User: The target is the 23S rRNA methyltransferase RlmB from Micrococcales: MPELTITSPSNPRLKHVNALRRRRERDNSGLTLIDGFEELSLAIHAGVHPRTLFWCPELMAPEATSIVSDARATGAETIRLSRNAFEKIAYREGPDGVLAIVPGLHRNLTDLHPTNTTFTLIAQAVEKPGNLGAMLRTCDAAGVDAFIAADPVTDWGNPNLIRSSKGTVFSVPVAADPTEATLEWITENNIALIATTPDTDTLHTDIDYTGPIAIAVGTEKTGLDQRMLAAATHRVRIPMHGHANSLNVSTSAAIVIYEAVRQRAATH

The starting binder is a nanobody: QLQLVESGGGLVQAGGSLRLSCTASGSTDLWGWFRQGPGKEREFVAYIIVFIGYTYYADSVKGRFTISRDNAKNTLYLQMNSLKSEDTAVYYCAAAKASRDYRFVWGKGTRVTVSS

Folding the sequences together gives this model.
């Protein structure tokens, strides 16, 4: 079958793509968007089957065109776009000519495999997709088993979150659920909850991270709430030596995650 | 296979300084120094989280030792100042890469002897 080519920015197929930027439309359709070659490549390698790939040769590096055949191999419809048409649907600065409609990321705690989950990150009420994306990249690099968004403000399928994660949202097991459900899950699975807070004398290095653990971080403004702090097995702080009063939440997560990595690696 | 090669050990007078180097054959995520003194267990000295540049030191060396790296040479340094006889040990470079079954890759070690 000949591949469809779209040159007009007003083509109805492009309106459908733009509608998926809205959360309501993603929830209703069960779909989301990936804008970017790197992000889509990782999603495909993680077993994602795109529904539609829009590609624009004028914007693509020649080496990147293999993603079209990769997407077709998963069963995707592929549609070639002119530059003007592609720029109508691109939502990132500096588009690279690759954009796909993929199945949405509607994941909750029941989708996690507790027997495989010995190293967990919990982010409570984190608002910015960029911070969740950065924490996802850390989780991927560190080999974290699951990343739970407790009382999430944004959805895992948010296209800006996917972009900031560089597609690692497709490789790290994720869940989104209320704080109460998250705490029940922690208890049911005998996981030690480690809450980050400035309001403790216990340093992040003072506790044992080598068993089943969940590290919890909260918002930069308010930190973790009292439900999370009261349920914690340990409350830890990161020592501060400079003039800053606090660290960015994604940096705080990385520091505690990599202390856990240090300890776990030392026992092997 | 990631490989780590230490250098820079030697004999130094108490109060003196020494710089250790560790060259890596590939990328690292967590990179640091451990040491083992005579008749003692291996102990942590300092580490760096490579992609954020965060450094952390054992209390026994804080203020005297500085960990740093040179990205172009893929080399980790440990600058040891105000050395004490208690710093006498074999110093090991260690690194871990992303993996669900994290394991340190260890260098062979470099001996530091601090004479009084």
């Amino acid at each position: 079958m000949p591949e469809l080519t779209i040159t007009s920015p007003s083509n109805p197929r492009l309106k459908h793509v733009n509608a998926l930027r809205r959360r309501r439309e993603r929830d209703n359709s069960g779909l989301t968007l990936i804008d970017g070659f790197e992000e889509l490549s990782l999603a495909i390698h993680a077993g994602v089957h795109p529904r539609t790939l829009f590609w624009c040769p004028e914007l693509m590096a020649p080496e990147a065109t293999s993603i079209v055949s990769d997407a077709r191999a998963t069963g995707a419809e592929t549609i070639r776009l002119s530059r003007n048409a592609f720029e109508k649907i691109a939502y990132r600065e500096g588009p690279d000519g690759v954009l796909a409609i993929v199945p949405g990321l509607h994941r909750n705690l029941t989708d996690l495999h507790p027997t495989n989950t010995t190293f967990t990150l919990i982010a409570q009420a984190v608002e910015k997709p960029g911070n969740l994306g950065a924490m996802l990249r850390t989780c991927d690099a560190a080999g974290v088993d699951a990343f739970i968004a407790a009382d999430p403000v944004t959805d895992w399928g948010n296209p800006n979150l996917i972009r900031s994660s560089k597609g690692t949202v497709f490789s790290v097991p994720v869940a989104a659920d209320p704080t109460e459900a998250t705490l029940e899950w922690i208890t049911e699975n005998n996981i030690a909850l480690i809450a980050t807070t400035p309001d403790t004398d216990t340093l992040h290095t003072d506790i044992d991270y080598t068993g089943p653990i969940a590290i919890a971080v909260g918002t930069e403004k308010t930190g973790l709430d009292q439900r999370m702090l009261a349920a914690a097995t340990h409350r830890v702080r990161i020592p501060m030596h400079g003039h800053a009063n606090s660290l960015n939440v994604s940096t705080s997560a990385a520091i505690v995650i990599y202390e856990a990595v240090r300890q776990r690696a030392a026992t092997h | 296979q990631l490989q780590l090669v230490e250098s820079g050990g030697g004999l130094v007078q108490a109060g003196g300084s020494l710089r250790l180097s560790c060259t890596a054959s590939g990328s690292t995520d967590l990179w640091g120094w451990f040491r083992q003194g005579p008749g003692k267990e291996r102990e942590f000295v300092a580490y760096i989280i490579v992609f954020i540049g965060y450094t952390y030191y054992a209390d026994s060396v804080k203020g005297r030792f500085t960990i740093s790296r040179d990205n172009a040479k893929n080399t980790l340094y440990l600058q040891m100042n105000s050395l004490k006889s208690e710093d006498t040990a074999v110093y090991y470079c260690a690194a871990a890469k992303a993996s669900r079954d994290y394991r340190f890759v260890w260098g062979k070690g470099t001996r530091v002897t601090v004479s009084s």

Where does it sit?

Advisor: On a mostly helical site that includes target Thr138 to Asp145, His204, Thr205 and the stretch from Ala254 to His268. All structures and effects here are computed predictions, with no binding measurements behind them. Numbering runs sequentially along each chain, without an antibody scheme. Residues named up to 116 are the binder's, and higher ones are the target's.

User: Will the target be bound less tightly after L30V and S99E?

Advisor: Yes, far less tightly, by prediction. Binder Leu30 rests against target Tyr258, Val261 and Arg262, while Ser99 grazes Ala141 to Gly143. The variant has no reliable placement, and neither mutation can be blamed alone.

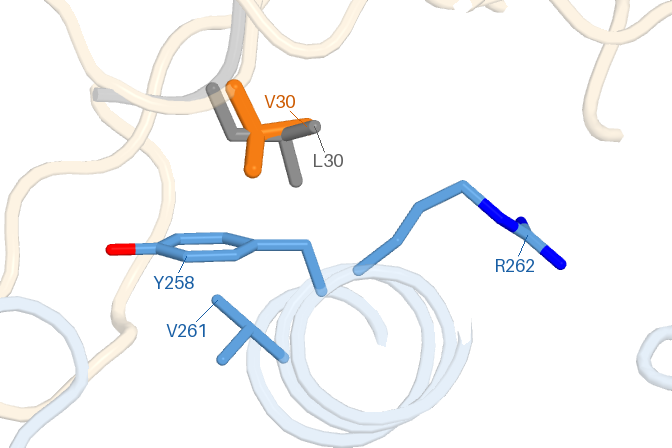
L30V, with the old side chain gray, the new one orange, and target Tyr258, Val261 and Arg262 blue. Only one of the repeated predictions is pictured each time, with dashes for its possible hydrogen bonds; only those that persist from model to model count as bonds in the text.

User: Would R100T with Y102E make a stronger or a weaker candidate?

Advisor: Weaker, the predictions suggest. Arg100 forms a salt bridge with target Asp145, and Tyr102 lies against Val261 and Ala265 while hydrogen-bonding to the Ala142 backbone. Glutamate may suit that nonpolar patch poorly, but the new contacts are uncertain.

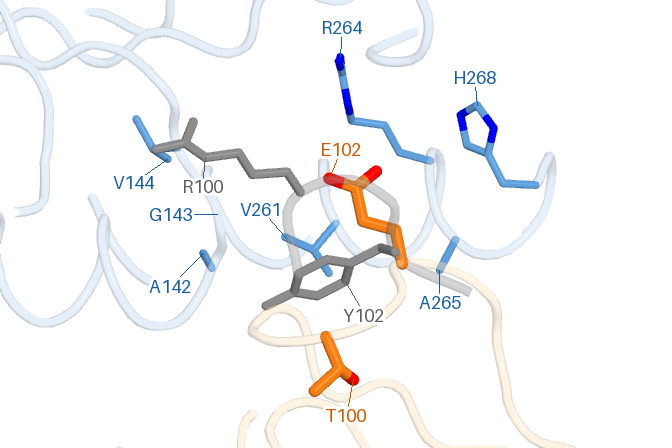
R100T and Y102E near target Ala142 to Val144, Val261 and Ala265.

User: Could L30W cost the binder some of its grip?

Advisor: Yes, the predicted grip loosens greatly. No dependable pose emerges. Tryptophan is probably too bulky for leucine's place among target Tyr258, Val261 and Arg262.

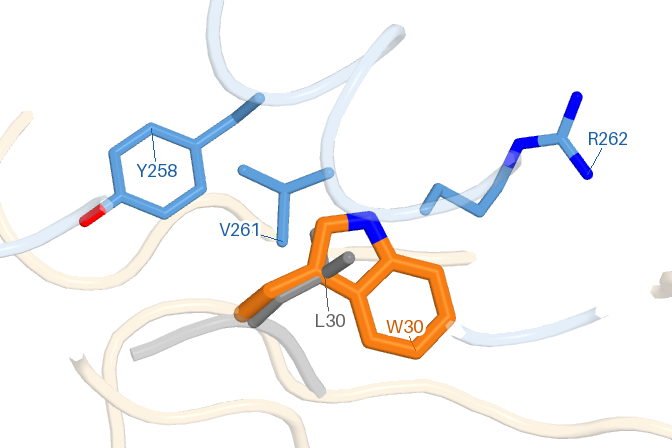
L30W beside target Tyr258, Val261 and Arg262.

User: Will binding be less tight after T28A and Y102E?

Advisor: Yes, it is expected to be much less tight. Thr28 has no lasting target contact, whereas Tyr102 meets target Ala142, Val261 and Ala265. The variant cannot be placed with confidence. Both rounds containing Y102E go badly, making it the suspect, though neither isolates it.

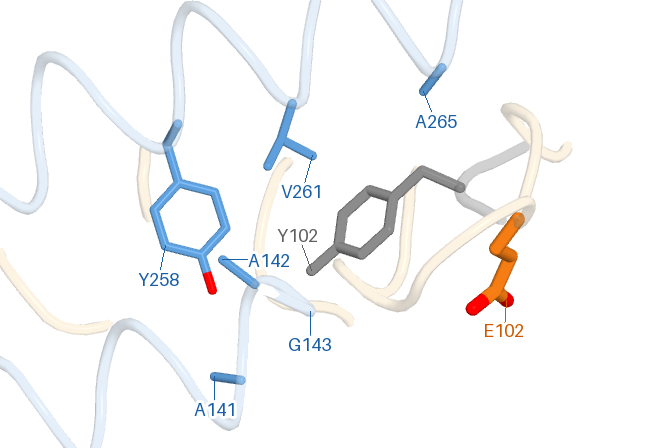
Y102E near target Ala142, Val261 and Ala265.

User: Would the R100K and F104Y variant be stronger or weaker?

Advisor: Neither; it is modelled as equivalent. Lys100 loses arginine's contacts, including the salt bridge to target Asp145. Tyr104 keeps phenylalanine's packing against Ala265 and Ala266, and hydrogen-bonds to the Arg262 backbone. Either the bridge matters little or the changes offset each other. The starting design remains the current lead.

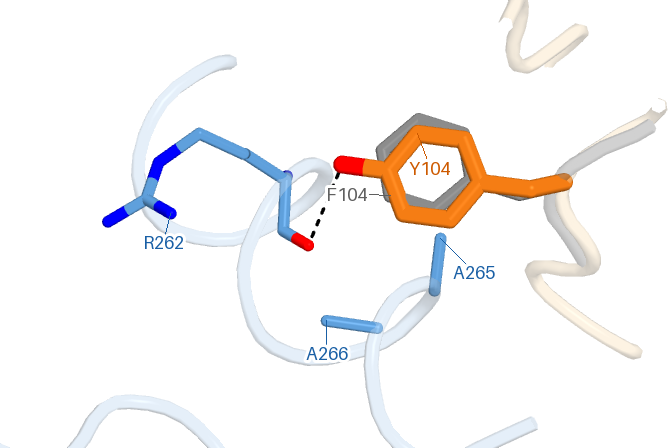
F104Y beside target Arg262, Ala265 and Ala266.

User: Could A96V cost some grip?

Advisor: No, the computed grip tightens. Ala96 makes no consistent contact, but valine reaches target Val261, which binder Leu30 stops touching. A slightly larger nonpolar side chain plausibly fills space against the helix. This variant becomes the current lead.

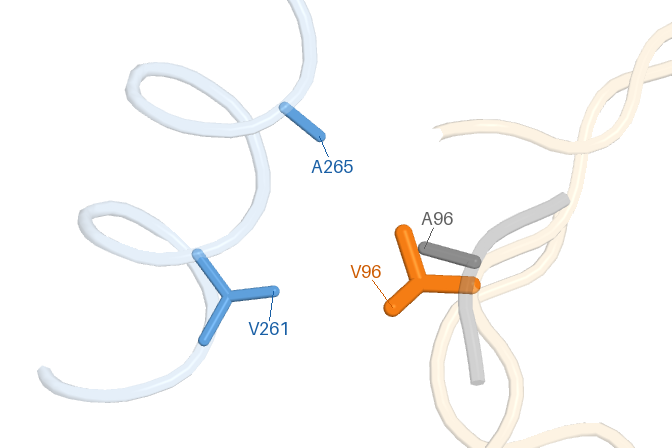
A96V beside target Val261 and Ala265.

User: Will the target be held less tightly after S99R and Y102K?

Advisor: No, more tightly, by prediction. Ser99 only brushes the target, while Arg99 makes a backbone-to-backbone hydrogen bond with Ala141. Tyr102, which by now lies against target Phe119, Val261 and Arg264, gives way to a lysine that just skims Arg264 and Ala265. Binder Ile52 also loses its packing with Ile255. Added positive charge may suit the nearby target Asp140 and Asp145, but the credit cannot be divided. Both mutations carry forward.

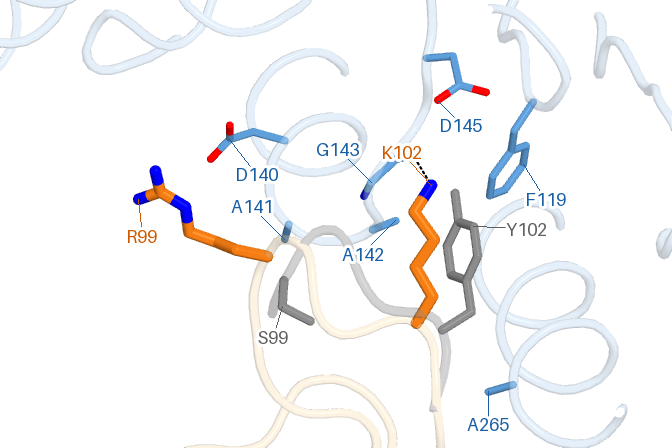
S99R and Y102K near target Phe119, Asp140, Ala141 and Asp145.

User: Would T28A with R100V be a stronger or a weaker candidate?

Advisor: Stronger, it seems from the model. Neither position touches the target consistently before or after, so the contacts do not explain the gain. Both join the current lead.

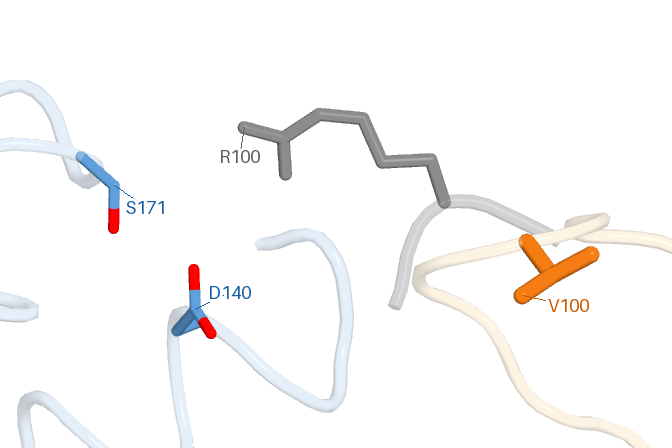
R100V with target Asp140 and Ser171.

User: Could F51E loosen the grip?

Advisor: No, the predicted grip stays about as before. Phe51 lies against target Thr138, Ala254 and Tyr258. Glutamate keeps only Thr138 but adds a hydrogen bond to it, which may compensate. Elsewhere, binder Leu30 regains Val261, and Arg99 trades its hydrogen bond with Ala141 for packing. The current lead keeps Phe51.

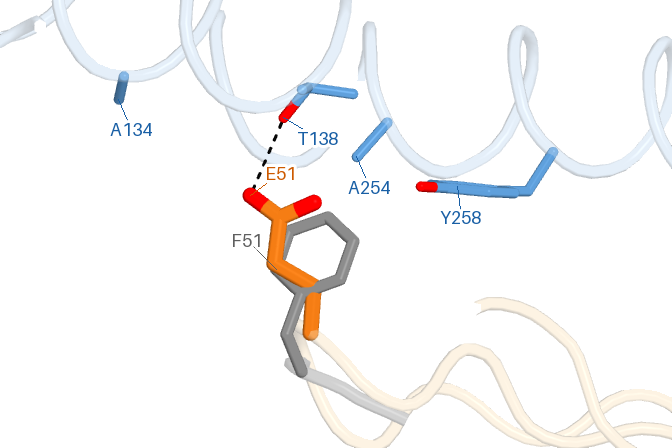
F51E beside target Thr138, Ala254 and Tyr258.

User: Will binding be less tight after F51R and I52V?

Advisor: Yes, less tight in the model. Arg51 gives up the ring's contacts and lies against target Arg137, positive charge beside positive charge. Val52 settles against Thr251, which Ile52 only grazes. Since glutamate is tolerated at 51, repulsion is a likelier cause than losing the ring, though I52V may contribute.

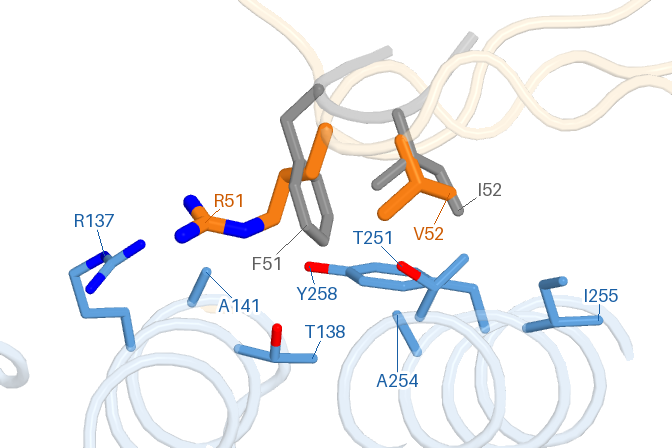
F51R and I52V near target Arg137, Thr138, Thr251 and Tyr258.

User: Would the G53S variant be stronger or weaker?

Advisor: Neither; the prediction is about level. Neither glycine nor serine keeps contact with the target. Binder Asp29 gains a hydrogen bond to target Tyr258 without evident benefit, and the mutation is not kept.

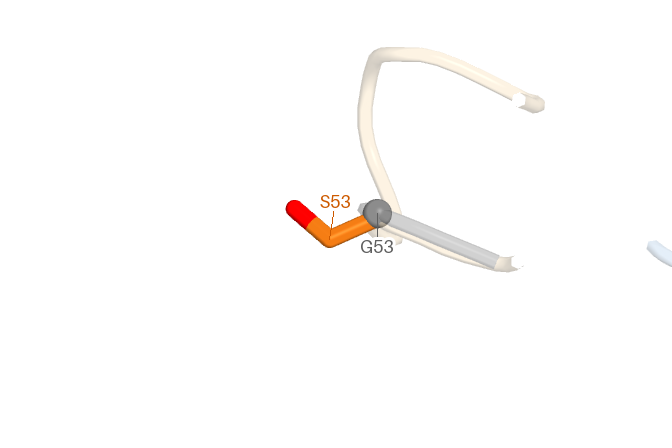
G53S, with no target residue close enough to draw.

User: Could L30S and K102S cost the binder some grip?

Advisor: Yes, the modelled grip loosens sharply. Leu30 presses against target Tyr258 and Arg262, while Lys102 makes only glancing contacts. The variant finds no trustworthy pose. Losing leucine's nonpolar bulk would fit the earlier rounds at position 30, but losing lysine's charge could matter too.

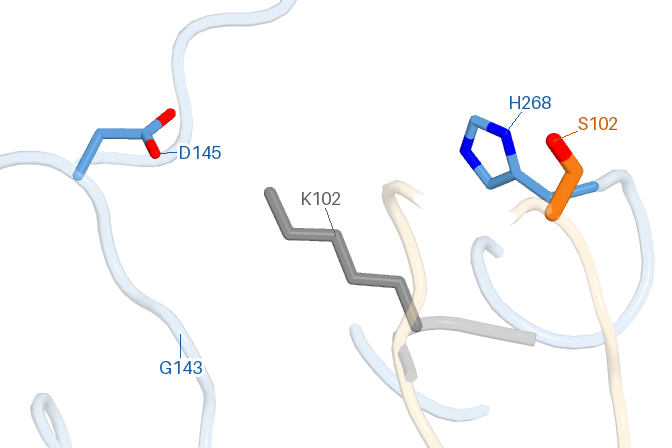
K102S, laid onto the earlier design's pose, near target Gly143, Asp145 and His268.

User: Will the target be bound less tightly after Y47I and F104E?

Advisor: Yes, far less tightly, as computed. Tyr47 hydrogen-bonds to target Glu259 and leans on Arg262, and Phe104 covers Arg262, Ala265 and Ala266. The variant's placement is unresolved. A carboxylate is probably a poor substitute for a ring over those alanines, although this round cannot separate the mutations.

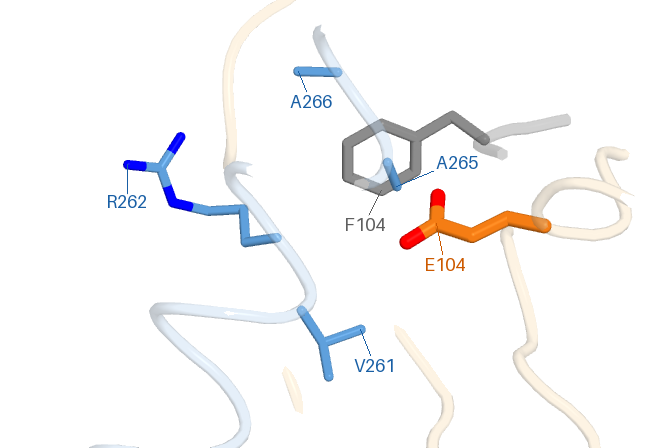
F104E near target Val261, Arg262, Ala265 and Ala266.

User: Would Y47P make a stronger or a weaker candidate?

Advisor: Neither; it is predicted to be equivalent. Proline still touches target Arg262 but loses the hydrogen bond to Glu259. Binder Tyr56 appears to compensate, bonding to Glu259 and Arg262 while giving up its His204 contact and Thr205 bond. Arg99 again swaps its Ala141 bond for packing. This tolerance points toward F104E as the larger problem in the previous round. Tyr47 stays.

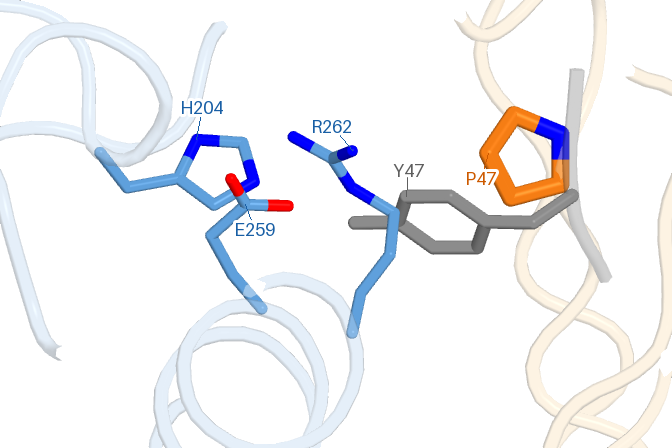
Y47P near target His204, Glu259 and Arg262.

User: Could D29G with Y56R cost some grip?

Advisor: No, the expected grip is much the same. Gly29 loses most of aspartate's contact with target Tyr258. Arg56 still touches Thr205, but exchanges tyrosine's hydrogen bond there and its His204 contact for a salt bridge with Glu259, close to the positive Arg262. Binder Val96 picks up Val261, and Lys102 pairs with Asp145. Gains and losses may cancel, and the current lead is unchanged.

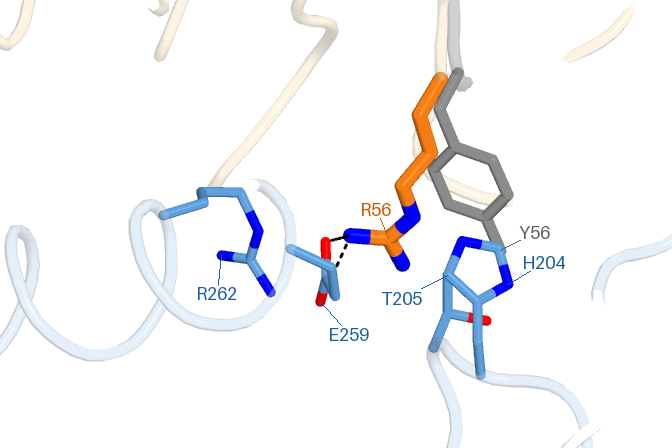
Y56R beside target His204, Thr205, Glu259 and Arg262.

User: Which design is best overall?

Advisor: The one carrying T28A, A96V, S99R, R100V and Y102K. It is predicted to bind far better than the start, with a confidently modelled interface.

Its sequence is: QLQLVESGGGLVQAGGSLRLSCTASGSADLWGWFRQGPGKEREFVAYIIVFIGYTYYADSVKGRFTISRDNAKNTLYLQMNSLKSEDTAVYYCAAVKARVDKRFVWGKGTRVTVSS

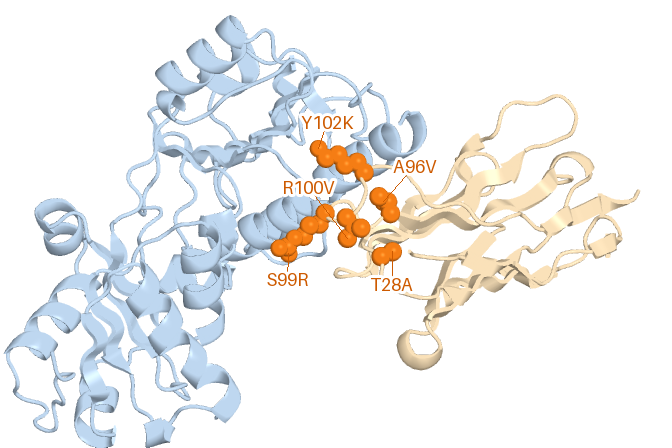
The final complex, with the target pale blue, the binder pale orange and side chains that differ from the start as orange spheres.

User: What does this target want from a binder?

Advisor: The predictions favor nonpolar cover along the target helix from Tyr258 to Ala266. That means leucine at binder position 30, valine at 96, and an aromatic ring at 104, where tyrosine also appears acceptable.

They also favor Arg99 and Lys102 as a pair near the target's acidic residues. In the final model, Arg99 forms a salt bridge with Asp140 and a backbone hydrogen bond with Ala141. Ala28 and Val100 help together, for no visible reason. Binder Tyr47, Phe51 and Tyr56 add packing, and the tyrosines hydrogen bonds, but each tolerates a very different replacement in a variant where new contacts form.

The predictions argue against tryptophan at 30. Less certainly, because the evidence comes from paired mutations, they disfavor smaller side chains at 30, glutamate at 102 or 104, and a positive charge at 51 beside target Arg137.